Client: The target is an acyl carrier protein from Hymenobacteraceae, possibly just one domain of it. Where does my nanobody sit?

Target: MYDVSSLVRFELARLISKRRQKDLSQVLYSSSFSQLELGLVDVIDLLFEIEQQYFIHVPDKYLVHSLEDVVSLICGNSAPEPFSYQSSAAGKALCF

Starting nanobody: EVQLVESGGGLVQAGGSLRLSCVASGITFGLFFMAWYRQPPGNERDWVATIIGERTYYADSVKGRFTVSRDNAKNTLYLQMNSLEPEDTATYYCWDISRNIWGQGTLVTVSS

Predicted starting complex, target first:
Amino acid sequence: MYDVSSLVRFELARLISKRRQKDLSQVLYSSSFSQLELGLVDVIDLLFEIEQQYFIHVPDKYLVHSLEDVVSLICGNSAPEPFSYQSSAAGKALCF
Amino acid sequence: EVQLVESGGGLVQAGGSLRLSCVASGITFGLFFMAWYRQPPGNERDWVATIIGERTYYADSVKGRFTVSRDNAKNTLYLQMNSLEPEDTATYYCWDISRNIWGQGTLVTVSS
Repeated sequence: MYDVSSLVRFELARLISKRRQKDLSQVLYSSSFSQLELGLVDVIDLLFEIEQQYFIHVPDKYLVHSLEDVVSLICGNSAPEPFSYQSSAAGKALCF
Repeated sequence: EVQLVESGGGLVQAGGSLRLSCVASGITFGLFFMAWYRQPPGNERDWVATIIGERTYYADSVKGRFTVSRDNAKNTLYLQMNSLEPEDTATYYCWDISRNIWGQGTLVTVSS
């Protein structure tokens, strides 16, 4: 069973893998964009591409350093509303 | 203020079909990070399906019977439910993942 944050992470990793010609597993297991040899300009461009693909806003792009940072921005950092939390594994309810 | 309103629930015979709608108001762009959950009476809320961008994912229990689709022009997410079983009886909720907003739910009752 997948939790939602893992699905978001996977889809973002797939996009990064395609747009920057990195191996998908390399993207999934890297702890930072710098480990993927992506510089500041590369990361900012990538974040613009993500915004256009998904119609979202990523503020302060120069502060985003990892795939995990992007997942957190998309899934939020708060727990779900109270009654949405009780039925699934904690991972699903947390979306991270 | 962004709101999600589910509709389309009701009573249906086993083997029947229903289409649920989740209408988003207060936004002007698409629903690219969305999920459906359901809560059976007296039970925990279960994951049903997720749509991220153009890709859809389903729980094993509904795979092949349920289909998620999106009409971004109408700010509406759909859940087409076919071959319904009594075990599908639940209140169905849509969730906007990126905005962390849940609808109030729509009740689906499947009679044998």

Consultant: On a largely hydrophobic helical patch, formed by target V4, L7, V8, Y54 and I74, with E11, R14 and loop residues F55 and I56 alongside. Nanobody numbering is sequential. All structures here, and all verdicts on whether binding rises, falls or holds, are computed rather than measured.

Client: Each design edits the parent, the best nanobody so far. What do I52M, G53P and R55S in CDR2 do to the complex's strength? I52 contacts target L7, V8 and E11, G53 grazes Y54, and R55 forms a salt bridge with E11 near R14.

Consultant: They are predicted to weaken it. M52 keeps its partners, P53 meets target E11 and Y54, and S55 hydrogen-bonds to E11. But the pose shifts and binder Y57 loses E11, perhaps because proline reshapes the loop.

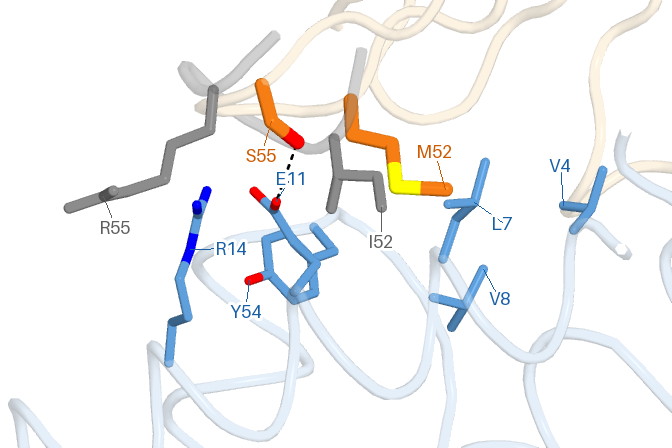
I52M and R55S near target L7, E11 and R14, with old side chains gray, new ones orange and target residues blue. Each close-up shows one of several predicted models, with close polar atoms joined by dashes; the description keeps to bonds found in a majority of the models.

Client: How do F32I, G53E and R55G look for binding? F32, in CDR1, rests on target Y54 and F55; the other two border Y54 and E11 respectively.

Consultant: Very poor: predicted binding deteriorates sharply, with no reliable placement. Adding an acid and removing an arginine near target E11 may be repulsive.

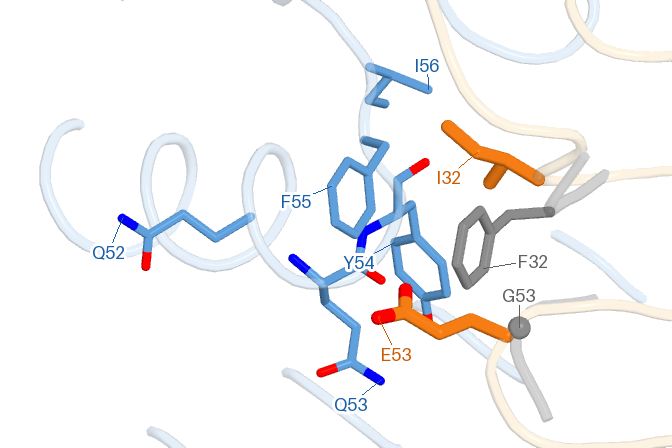
F32I and G53E near target Y54 and F55, overlaid on the parent's pose.

Client: I'm curious whether F32Y, R55G and S98R hold the target more firmly. They replace the ring on target Y54 and F55, the bridge to E11, and a CDR3 serine brushing I74.

Consultant: No, about as firmly in the model, so the parent stays. In a shifted pose, Y32 keeps both partners and R98 reaches target I56 and I74. The salt bridge seems dispensable, or its loss is offset.

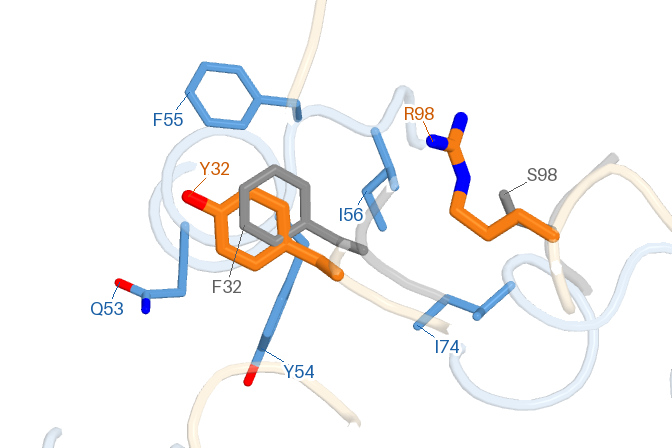
S98R and F32Y beside target Y54, F55, I56 and I74.

Client: Does F32A, removing that ring from target Y54 and F55, cost us anything?

Consultant: No, predicted binding holds, without displacing the parent. A32 touches only target Y54, suggesting the ring contributes little.

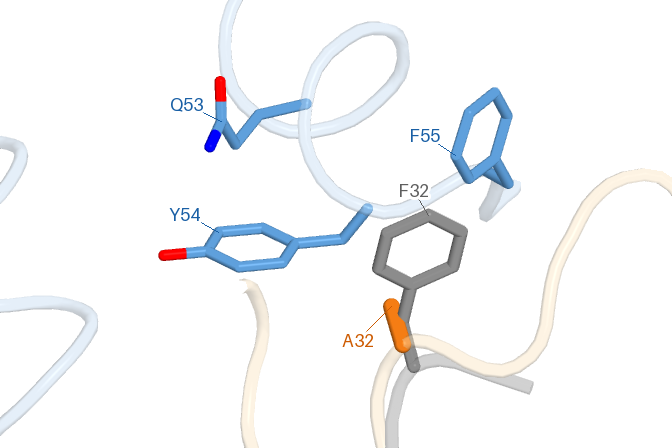
F32A beside target Y54 and F55.

Client: What does I97Y do to the complex? I97, in CDR3, lies against target V4 and C95.

Consultant: It greatly weakens the modelled complex, leaving no trustworthy pose. A long, rigid tyrosine probably cannot fit where the compact isoleucine does.

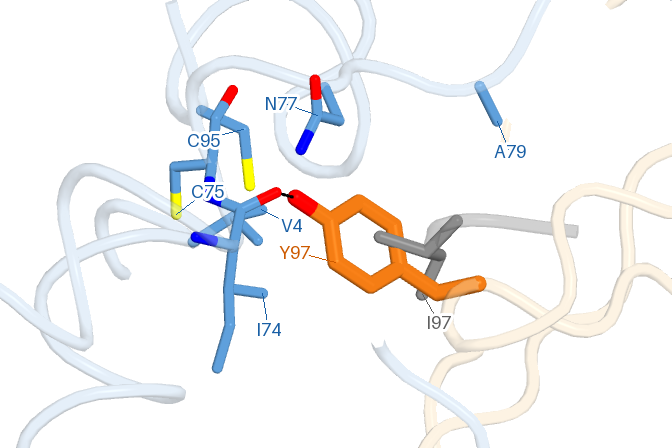
I97Y near target V4, I74 and C95.

Client: How does Y57F look? Y57, in CDR2, contacts target L7 and hydrogen-bonds to E11.

Consultant: Unremarkable, with predicted binding about level, so we keep the parent. The pose moves and the hydrogen bond goes, but F57 still touches both residues. The ring apparently matters more than its hydroxyl.

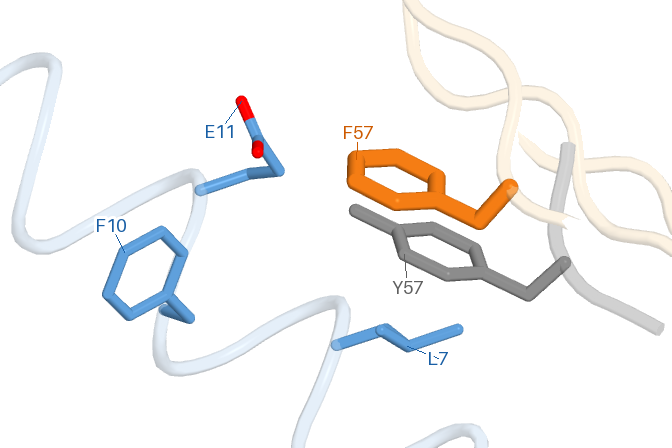
Y57F beside target L7 and E11.

Client: Would F32W, R55K and Y57R grip more firmly? The old residues meet target Y54 and F55, E11 and R14, and L7 and E11, respectively.

Consultant: No, far less firmly by prediction, with no dependable arrangement. Arginine may suit target L7 poorly, or tryptophan may crowd its neighbors; the edits cannot be separated.

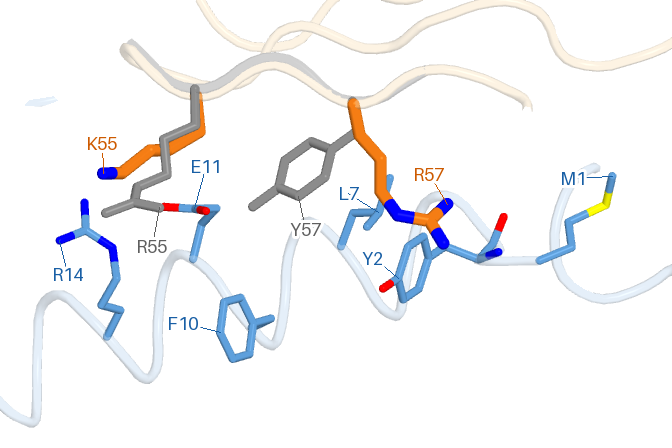
Y57R and R55K near target L7, E11 and R14, overlaid on the parent's pose.

Client: Do F29Y and I52T cost us binding? F29, in CDR1, leans on target F55, and I52 on L7, V8 and E11.

Consultant: No, they gain predicted binding, and both enter the parent. T52 keeps all three partners, while Y29 only skims target F55. Binder F33 trades target I56 and I74 for E11. Threonine is branched like isoleucine but more polar, which may suit E11, though the contacts don't clearly explain the gain.

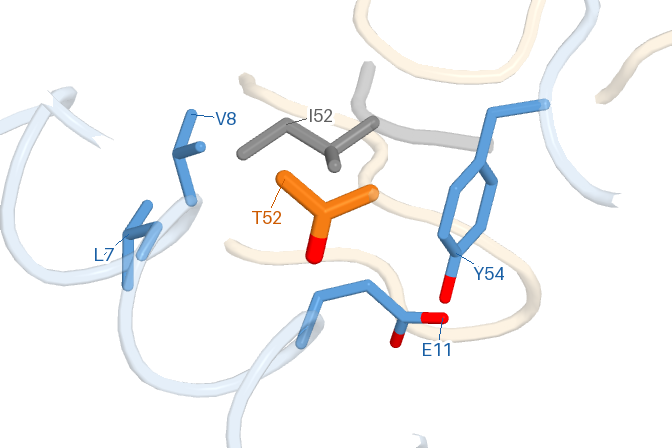
I52T beside target L7, V8 and E11.

Client: What does Y57L do to the complex's strength? Y57 now lies on target Y2 and L7.

Consultant: It weakens it severely in the prediction, and no convincing pose emerges. Since phenylalanine was tolerated earlier, this spot seems to need a flat aromatic face beyond mere hydrophobicity.

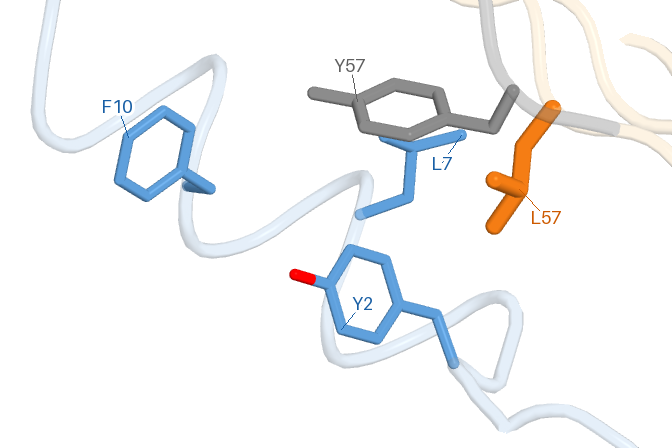
Y57L near target Y2 and L7.

Client: How does S98Y look for binding? S98 hardly reaches target I56 and I74.

Consultant: Promising: predicted binding improves, making this the parent. Y98 presses on both isoleucines and hydrogen-bonds to the backbone of target H57, while binder F33 regains I74. The ring likely covers hydrophobic surface that serine left open, with the hydroxyl anchoring it.

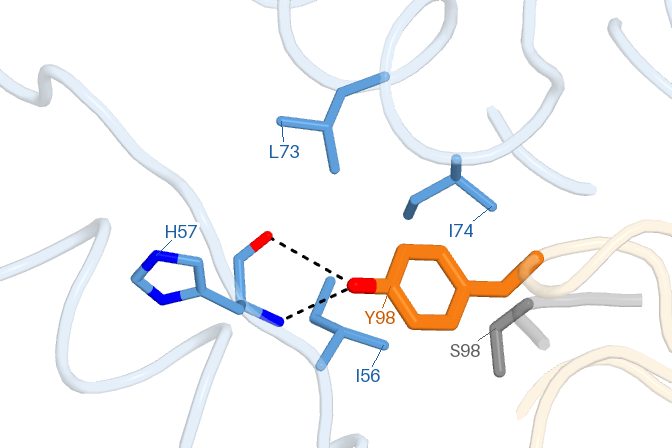
S98Y beside target I56, H57 and I74.

Client: I'd like to know whether T52L and G53D bind more firmly. T52 sits on target L7, V8 and E11; G53 brushes E11 and Y54.

Consultant: No, much less firmly in the model, which finds no credible pose. Aspartate may repel target E11, or leucine's different branching may fit badly.

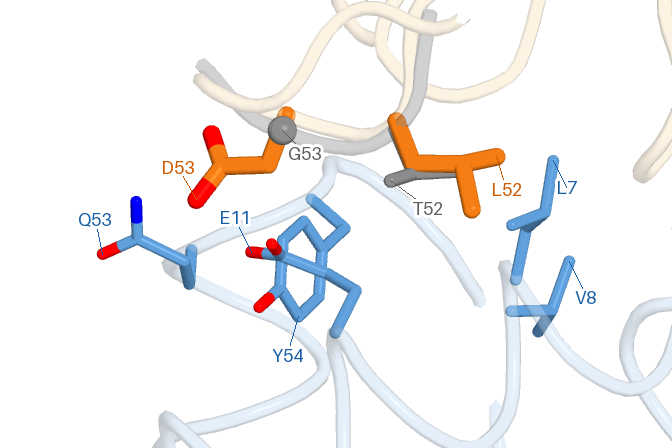
T52L and G53D near target L7, E11 and Y54, overlaid on the parent's pose.

Client: Is there a price for G30Y and G53N? G30 grazes target Y54 and F55, and G53 grazes E11 and Y54.

Consultant: Yes, a large predicted loss, with the placement unresolved. Either glycine may supply room or a backbone shape the loops need. Every design replacing G53 has lost ground, though always with accompanying edits.

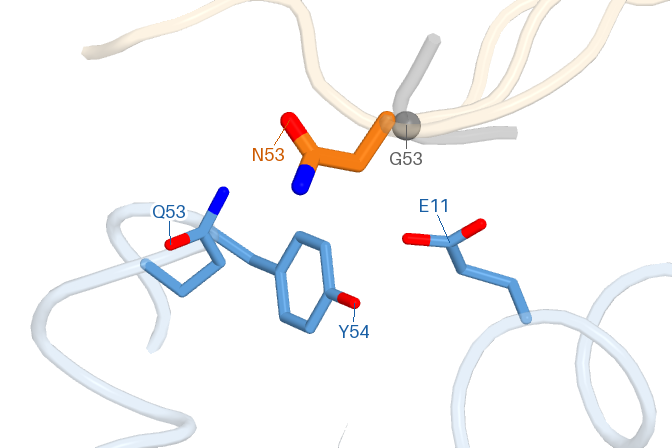
G53N near target E11 and Y54, overlaid on the parent's pose.

Client: What does Y98E do to the complex? Y98 covers target I56 and I74 and bonds to H57's backbone.

Consultant: It is predicted to weaken it drastically, with no secure pose. Glutamate would swap the ring for a negative charge against hydrophobic side chains, a likely mismatch.

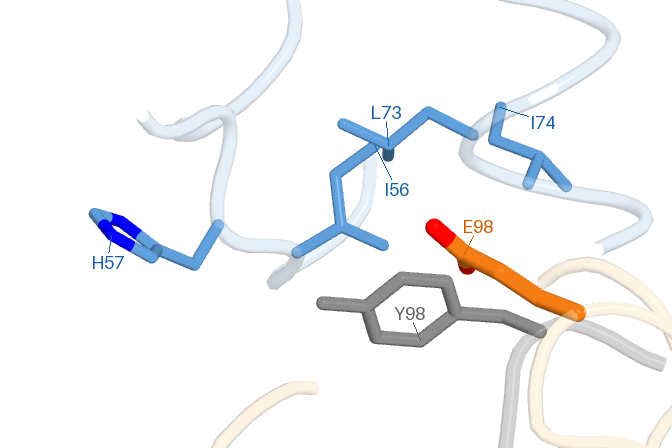
Y98E near target I56, H57 and I74, overlaid on the parent's pose.

Client: How do T52H, Y98E and N100D look together? T52 contacts target L7, V8 and E11, Y98 the two isoleucines, and N100 touches A79.

Consultant: Very poor; computed binding falls steeply and the docking is uncertain. Y98E does that alone, so we learn little about the other two.

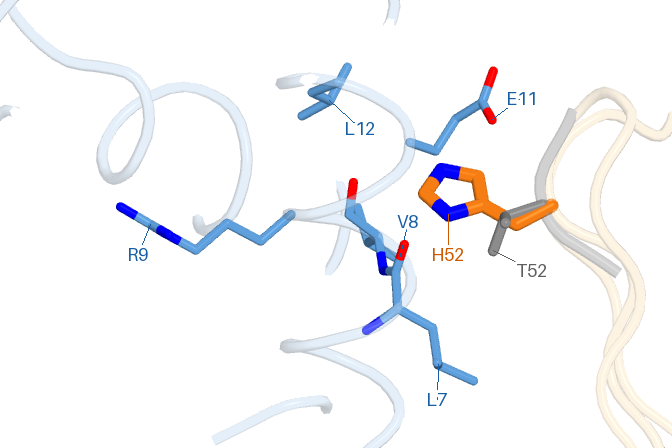
T52H near target L7, V8 and E11, overlaid on the parent's pose.

Client: Might R55G, Y58H and Y98F hold the target more firmly? R55 now touches target F10 and R14, Y58 skims Y2, and Y98 has its isoleucine contacts and H57 bond.

Consultant: No, far less firmly as modelled, without a settled pose. Phenylalanine cannot make that hydrogen bond, a plausible cause, but the CDR2 edits may share responsibility.

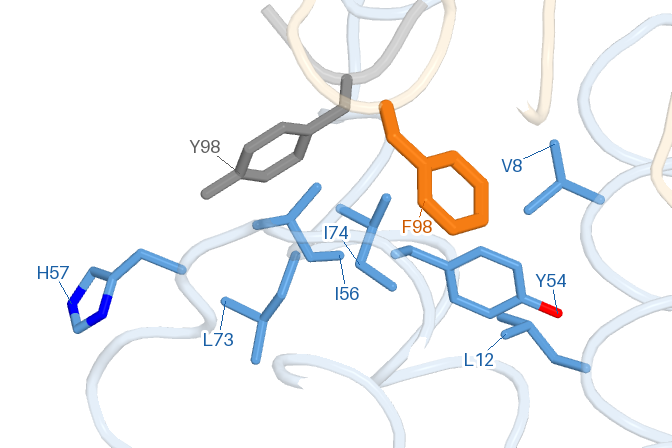
Y98F near target I56, H57 and I74.

Client: Do T50Y, T52I and Y58P cost us anything? T50 touches target L7, T52 meets L7, V8 and E11, and Y58 brushes Y2.

Consultant: No, predicted binding rises, and all three are kept. Y50 spans target Y2, V4 and L7, the restored I52 keeps the same partners, and P58 remains peripheral. The pose shifts, with binder W102 gaining target P80 and binder W95 leaving V4. Broader coverage by Y50 could explain the gain, but no design isolates it.

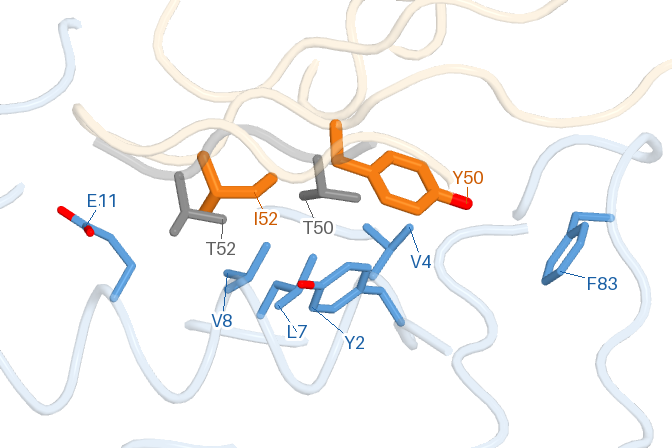
T52I and T50Y beside target Y2, V4, L7, V8 and E11.

Client: Which design is best overall?

Consultant: That last one, carrying F29Y, T50Y, Y58P and S98Y. Its predicted binding is far better than the start's, and its modelled interface is confident.

Final nanobody: EVQLVESGGGLVQAGGSLRLSCVASGITYGLFFMAWYRQPPGNERDWVAYIIGERTYPADSVKGRFTVSRDNAKNTLYLQMNSLEPEDTATYYCWDIYRNIWGQGTLVTVSS

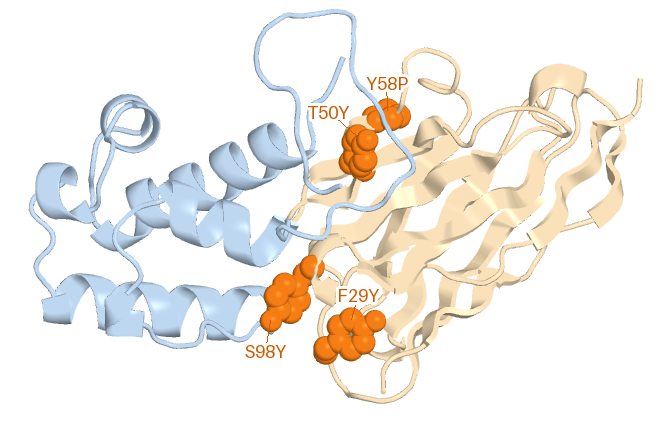
The final complex, target pale blue and binder pale orange, with side chains differing from the start as orange spheres.

Client: So what does this target want?

Consultant: The predictions favor aromatic coverage of its hydrophobic patch. The clearest cases are tyrosine at binder 98, against target I56, I74 and the H57 backbone, and an aromatic ring at 57, over target L7. Tyrosine at 50 may extend that coverage. Binder F33, on target V8, Y54, I56 and I74, and W95 and W102, around target P80, also carry the interface, though untested.

Compact, branched side chains appear to suit binder 97 and 52: isoleucine at the former, isoleucine or threonine at the latter. Position 32 tolerates alanine, and the final design does without the salt bridge to target E11. The predictions argue against tyrosine at binder 97, leucine at 57, glutamate at 98 and, less certainly, replacing G53.